# Mutational analysis of a helical minibinder against a bacterial DUF1232 domain-containing protein

The site on this bacterial DUF1232 domain-containing protein posed a mixed chemical problem: its helices present aliphatic and aromatic side chains beside charged groups that are costly to remove from water. The starting binder was an 84-residue design with two helices. All structures and binding outcomes described here were computed, not measured.

Target sequence: MLTIICITILAYWIMGKEIDSLLKKVKNYDWRGKINELYIKIRPYALKAGRTATRPLLQFYYVMVDEKTTTLDRVLIYAAIIYTVSPVSLIPSAVYRLLGVLDEGVAVLYVYKKIKDKITPEINAQVEDTLNEWFGVEYELIEG

Starting binder: SKELKKLFKIKDVQRAQIMKVDKKIRKIVKKIKKLRKKSGKPSKRERREIRRLKREKKRYMRELARLMFQHQITILEIIAVLQA

Modelled complex:
């Protein structure tokens, strides 16, 4: 299954283990369905988490959907997001055991460090549009 | 910075709390496994104990979910500070 493979790649990548054989399994994967699924899953989490916490989560999302994003970056971002927004009760025990070796919160930081240079002004504009849609505009007079 | 240093300390405390709760859950799972291995058909008393252990496990699973959500928020706040 895609989710298990992606989280395994994330864990191996953090540990410095070889990942090329696993990446081959997802090289030609059609992400369009998963992109849609992820958007739907992010929204209820975001409404609970608040605007500030949602901003970096959406930055991850919009980097993931960008056509220029490499397969590795897409896999790492997908794993980080799905683990963050999924209820604990829905996380398979095999995945939970794998990430129990790693601090999964720190995994999100490692992914951020890898993709932070891919967060363009265009991506940030998309992020702000979505934040305004979900949380409303925070101020009434804006020049800028 | 001072704010970032504080957030990293909070993150580490939260991880320690998560690991403590995880240990308690793992102990409960082992106890349930032991009771089921004893016989193919558990006694009335053994079924009561398994139900009690499952309720206790459920309470710790809720606490784990709460701690994980707080830990995730702290990580996302660290990222927000790194961007500032």

Each candidate was made by mutating the current lead, initially the starting binder.

## 1. p.Ile73Glu and p.Gln83Met

Binder Ile73 rested against target Ala49, while Gln83 hydrogen-bonded to target Gln59 and touched Tyr112. The candidate was predicted to be a far weaker hit than the current lead and was discarded. No reliable binding mode emerged. A carboxylate beside a nonpolar alanine may have been costly, as may the loss of the amide.

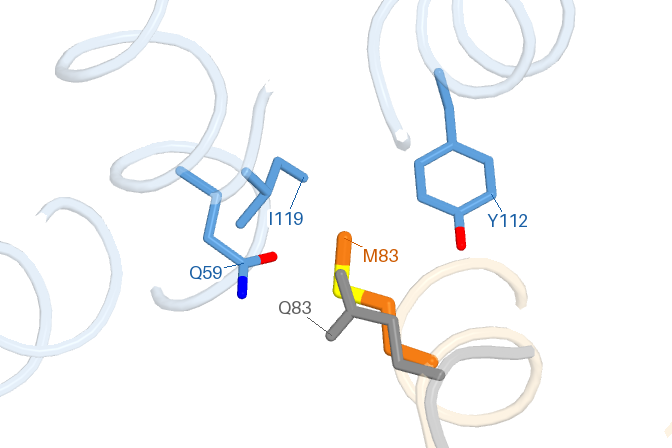
Binder mutation p.Gln83Met, with the old side chain gray, the new one orange, and target Gln59, Tyr112 and Ile119 blue. Throughout, dashed lines are the polar contacts of just the one model drawn; only those that persist from model to model count as bonds in the text.

## 2. p.Phe69Ile and p.Gln83Leu

Binder Phe69 lay against target Tyr45, Lys48 and Ala49; Gln83 engaged target Gln59 and Tyr112. Predicted binding was greatly diminished, and the mutant was dropped. Its placement was uncertain, but losing aromatic surface and a hydrogen-bonding group could both have contributed.

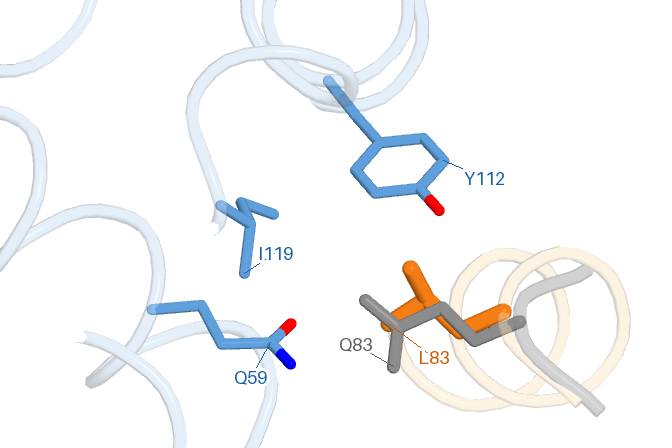
Mutation p.Gln83Leu, superimposed on the earlier design's pose, with target Gln59, Tyr112 and Ile119.

## 3. p.Ile78Val and p.Ile79Val

Both binder isoleucines touched target Leu109, and Ile79 also met target Pro56 and Tyr112. The computed call was unfavorable, so neither mutation was kept. Val78 retained its contact, whereas Val79 no longer reached target Leu109, suggesting that it was too short.

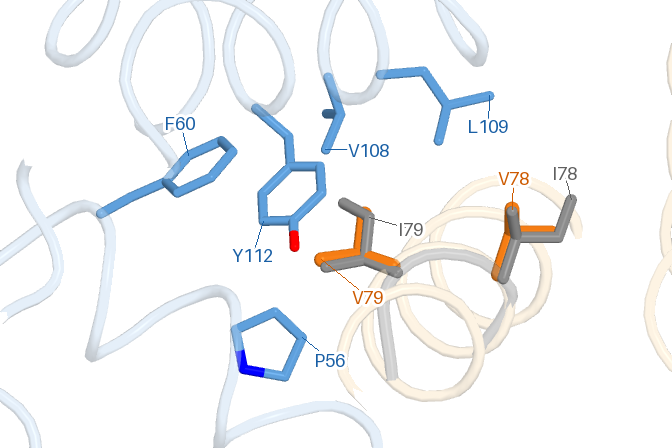
Mutations p.Ile78Val and p.Ile79Val with target Pro56, Leu109 and Tyr112.

## 4. p.Met68His and p.Ile73Val

Binder Met68 contacted target Val88, and Ile73 contacted target Ala49. The pair appeared beneficial to predicted binding, and this candidate became the current lead. Both contacts survived, while His68 also leaned on target Tyr83 and hydrogen-bonded to its backbone. That bond plausibly helped, although the mutations were not separated.

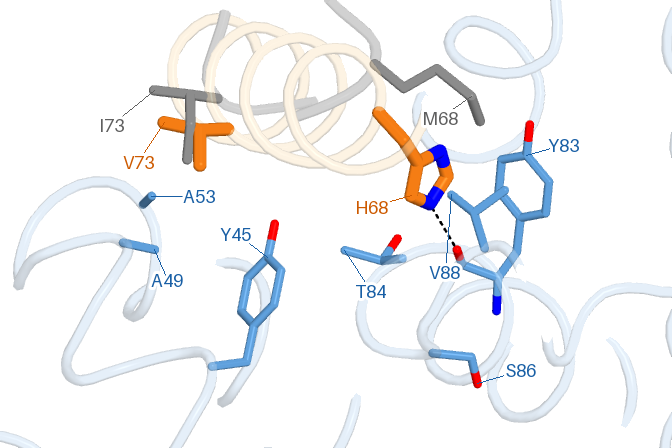
Mutations p.Met68His and p.Ile73Val with target Ala49, Tyr83 and Val88.

## 5. p.Leu64Tyr and p.His71Tyr

Binder Leu64 touched target Val88, while His71 grazed target Asp103 and Gly105. Binding was expected to hold, and the current lead stayed. Tyr71 hydrogen-bonded to target Asp103 and covered Gly105, but Tyr64 only brushed target Glu104, so gains and losses may have cancelled.

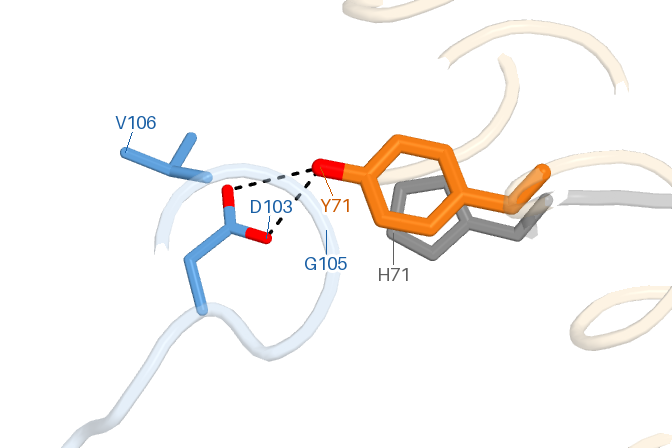
Mutation p.His71Tyr with target Asp103, Gly105 and Val106.

## 6. p.Val29Glu, p.His71Tyr and p.Leu76Phe

Binder Val29 had no persistent partner, His71 skimmed target Asp103 and Gly105, and Leu76 met target Tyr45, Ala53 and Leu57. This binder was modelled as a stronger hit and became the current lead.

Glu29 formed a salt bridge with target Arg97, and Tyr71 hydrogen-bonded to target Asp103. Phe76 spread across target Ala53, Pro56, Leu57, Phe60, Thr84 and Val108. Fuller occupation of this largely nonpolar pocket and better polar pairing could each have contributed.

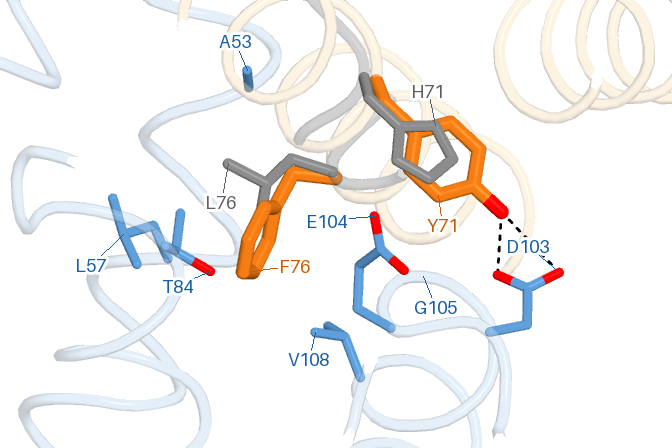
Mutations p.Leu76Phe and p.His71Tyr with target Leu57, Asp103 and Val108.

## 7. p.Arg26Glu, p.His68Tyr and p.Phe69Lys

Binder Arg26 adjoined the like-charged target Arg97, His68 now hydrogen-bonded to target Tyr96 and Glu104, and Phe69 covered target Tyr45, Lys48 and Ala49. Modelled binding was sharply diminished, and the mutant was set aside.

Glu26 scarcely reached target Arg97. Tyr68 and Lys69 found hydrogen bonds to the target backbone, but the packing of binder Phe69 disappeared, which may have outweighed them.

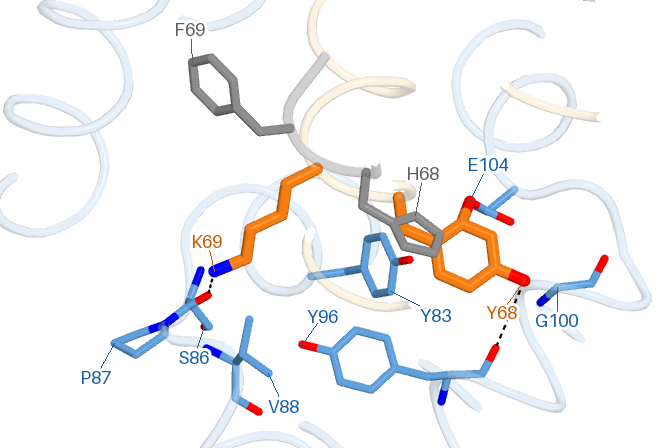
Mutations p.His68Tyr and p.Phe69Lys with target Tyr83, Ser86 and Tyr96.

## 8. p.Lys11Phe and p.Phe76Val

Binder Lys11 formed a salt bridge with target Asp103, and Phe76 filled the nonpolar pocket. The computed call was strongly unfavorable, and the current lead stood. No dependable complex was obtained; losing the charge pair and underfilling the pocket were both plausible causes.

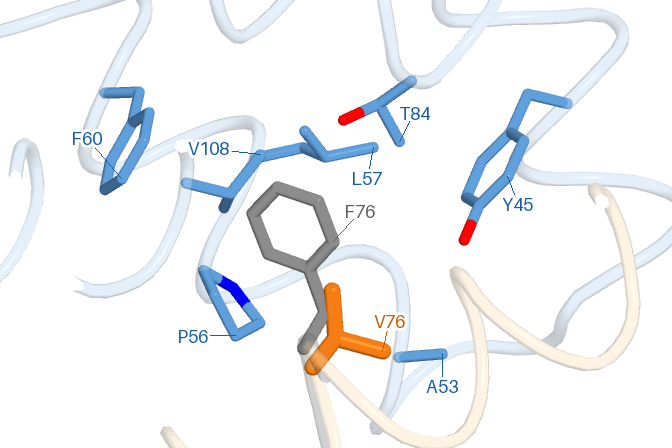
Mutation p.Phe76Val with target Leu57, Phe60 and Val108.

## 9. p.Arg15Ala and p.Ile79Trp

Binder Arg15 engaged target Asp103, Glu104 and the Gly100 backbone; Ile79 sat among target Pro56, Phe60, Leu109 and Tyr112. The pair appeared highly detrimental to predicted binding and was not retained. The binder could not be placed with confidence. Alanine cannot form salt bridges, and tryptophan may have been too bulky.

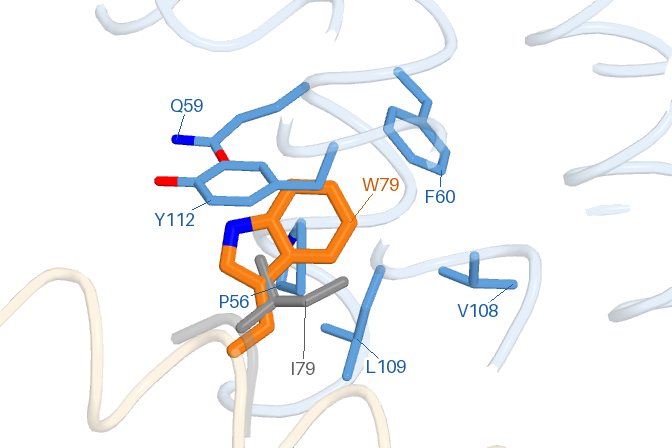
Mutation p.Ile79Trp with target Pro56, Phe60 and Tyr112.

## 10. p.Tyr71Phe and p.Glu77Asp

Binder Tyr71 hydrogen-bonded to target Asp103, while Glu77 grazed target Thr52 and Ala53. Binding was expected to fall steeply, leaving the current lead unchanged. Phe71 still covered target Glu104 and Gly105 but lacked the hydrogen bond, and binder Asp77 remained peripheral. The missing hydroxyl probably mattered, although aspartate also favors helices less than glutamate does.

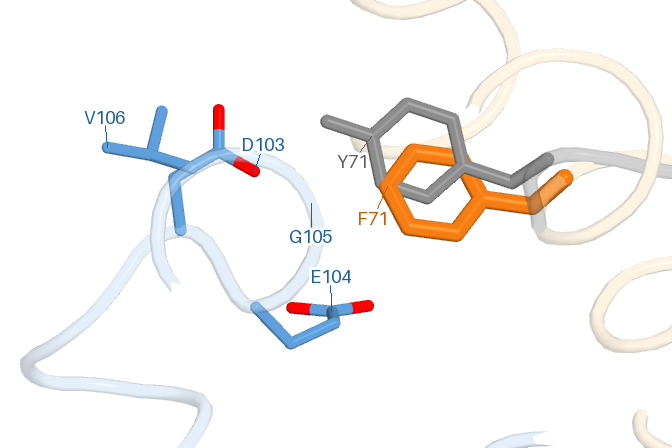
Mutation p.Tyr71Phe with target Asp103, Glu104 and Gly105.

## 11. p.Glu29Thr, p.Val73Ile and p.Phe76Leu

Binder Glu29 paired with target Arg97, Val73 touched target Ala49, and Phe76 occupied the pocket. The candidate was predicted to be a weaker hit and was dropped. Ile73 kept its contact, but Thr29 had no lasting partner and Leu76 reached only target Ala53 and Leu57. Either loss could explain the decline.

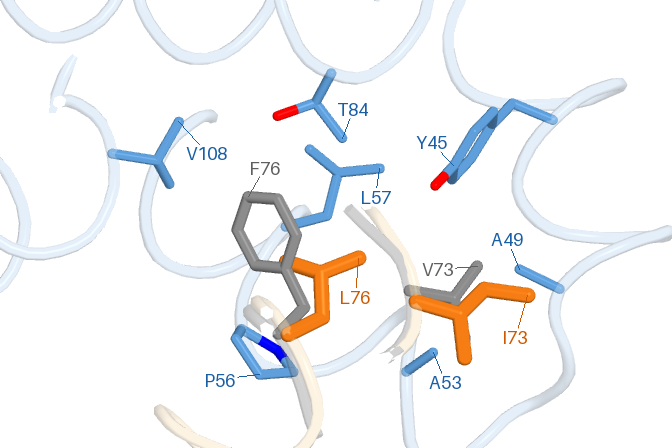
Mutations p.Phe76Leu and p.Val73Ile with target Ala49, Ala53 and Leu57.

## 12. p.Leu64Tyr and p.Ala84Asn

Binder Leu64 lay against target Tyr96, and the binder's terminal Ala84 had no consistent contact. Predicted binding was preserved, and the current lead remained. Tyr64 touched target Val88 and Tyr96 while binder Asn84 stayed unengaged, suggesting tolerance at both positions.

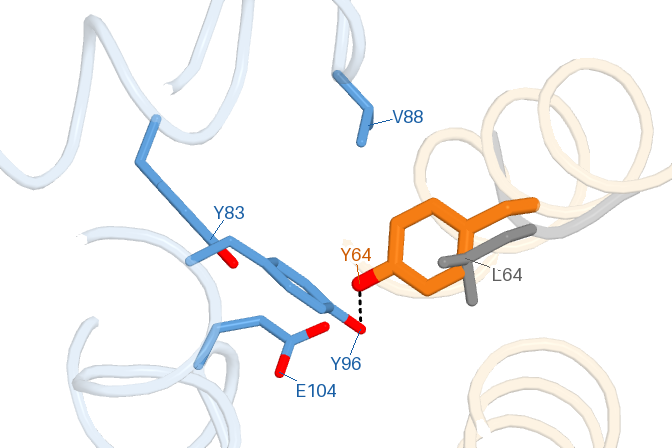
Mutation p.Leu64Tyr with target Val88 and Tyr96.

## 13. p.Gln72Pro and p.Ile75Val

Binder Gln72 hydrogen-bonded to target Thr84, and Ile75 contacted target Gly105, Val108 and Leu109. The computed call was favorable, making this candidate the current lead.

Pro72 touched target Thr84 without the hydrogen bond, and Val75 kept its partners. Nearby, binder His68 gained a hydrogen bond to the target Ser86 backbone, and the binder's Phe69 backbone gained one to target Tyr45. Proline often bends helices and may have reseated this one, but the contacts did not clearly explain the gain.

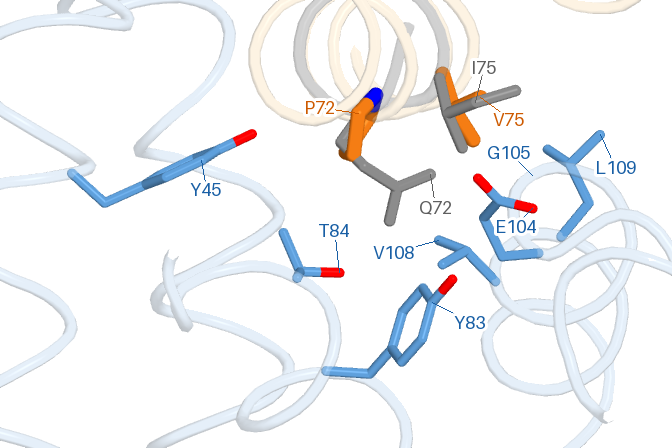
Mutations p.Gln72Pro and p.Ile75Val with target Tyr45, Thr84 and Val108.

## 14. p.Phe8Ser and p.Phe76Ile

Binder Phe8 brushed target Leu109, and Phe76 sat in the pocket. The pair appeared severely detrimental to modelled binding and was discarded. Ser8 made no stable contact, and Ile76 reached only target Ala53 and Pro56. Poor pocket filling was a likely cause, and binder Lys11 also lost its salt bridge.

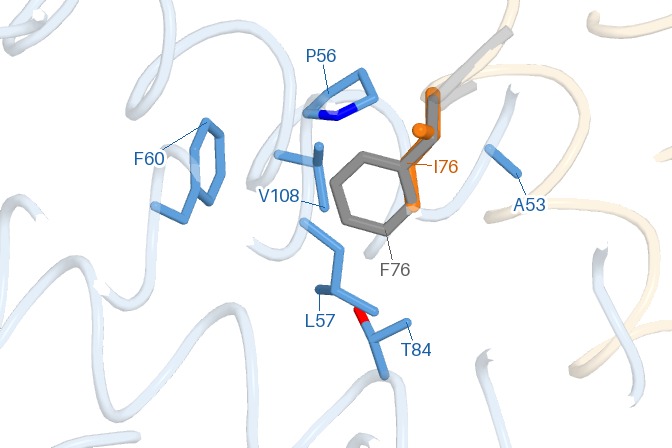
Mutation p.Phe76Ile with target Ala53, Pro56 and Phe60.

## 15. p.His68Met and p.Phe76Tyr

Binder His68 hydrogen-bonded to the target backbone at Tyr83 and Ser86, and Phe76 filled the pocket. Binding was expected to fall, so neither mutation was kept. Met68 lost those bonds, while Tyr76 retained the pocket contacts and hydrogen-bonded to target Thr84. The missing imidazole or the cost of burying a hydroxyl may have been responsible.

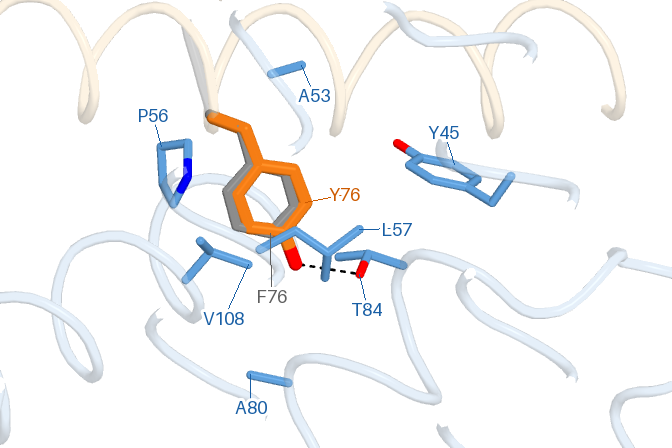
Mutation p.Phe76Tyr with target Leu57, Thr84 and Val108.

## 16. p.Arg26Glu and p.Ile79Trp

Binder Arg26 lay against target Arg97; Ile79 contacted target Pro56, Phe60, Leu109 and Tyr112. This binder was computed to be a far weaker hit and was rejected. No trustworthy pose emerged, as in candidate 9, pointing to crowding by tryptophan. However, p.Arg26Glu had also accompanied a large predicted loss in candidate 7.

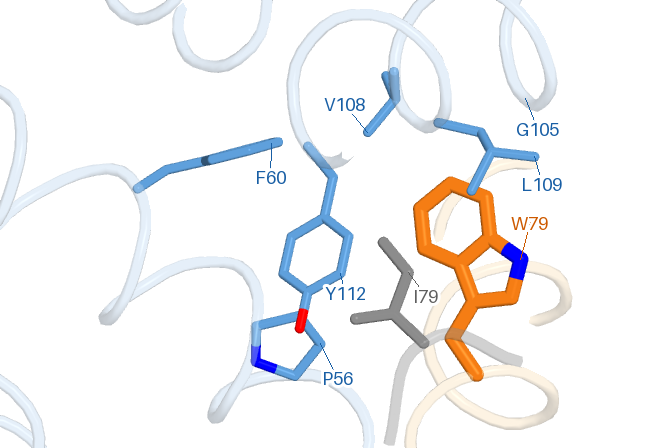
Mutation p.Ile79Trp with target Phe60, Leu109 and Tyr112.

## 17. p.Tyr71Lys and p.Phe76Leu

Binder Tyr71 hydrogen-bonded to target Asp103 and covered Glu104 and Gly105, while binder Phe76 occupied the pocket. Predicted binding was greatly diminished, and the mutant was not adopted. Lys71 formed salt bridges with target Asp103 and Glu104, but Leu76 missed target Phe60 and Val108. Charge pairing apparently could not compensate for the lost aromatic packing.

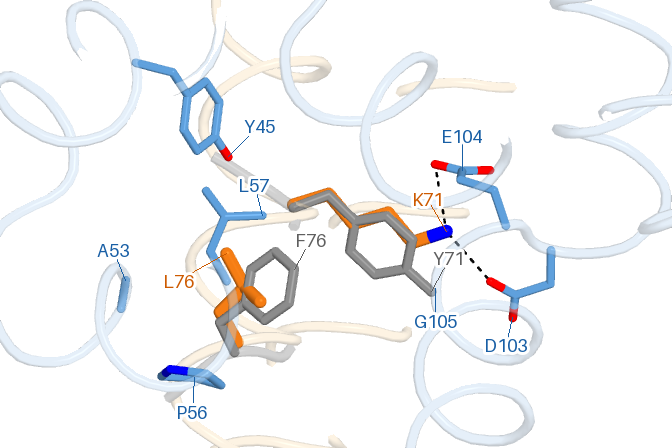
Mutations p.Tyr71Lys and p.Phe76Leu with target Leu57, Asp103 and Glu104.

## Final design and preferences of the site

Candidate 13 was the best design, with a confidently modelled interface and far better predicted binding than the start. It carried p.Val29Glu, p.Met68His, p.His71Tyr, p.Gln72Pro, p.Ile73Val, p.Ile75Val and p.Leu76Phe.

Final binder: SKELKKLFKIKDVQRAQIMKVDKKIRKIEKKIKKLRKKSGKPSKRERREIRRLKREKKRYMRELARLHFQYPVTVFEIIAVLQA

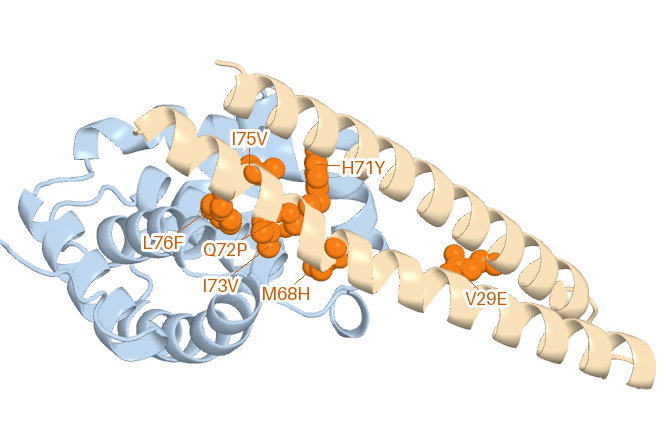
The final complex, with the target pale blue, the binder pale orange and side chains that differ from the start as orange spheres.

Because mutations came in groups, preferences at single positions remain inferences. The predictions favored a nonpolar core on the binder's second helix: Phe76 in the pocket around target Leu57 and Phe60, Phe69 against target Tyr45, and medium-sized Ile79 beside target Leu109. Compact residues suited binder positions 72, 73 and 75.

Around this core, they favored side chains that both pack and hydrogen-bond: His68 at the target backbone, Tyr71 at target Asp103, and Gln83 at target Gln59. The first helix supplied complementary charges, with Lys11 and Arg15 facing the target's Asp103 and Glu104 patch, and Glu29 facing target Arg97.

The predictions disfavored binders with an aliphatic residue at 76, tryptophan or valine at 79, a charge at 73, a nonpolar residue at 83, no ring at 69, or phenylalanine or lysine in place of Tyr71.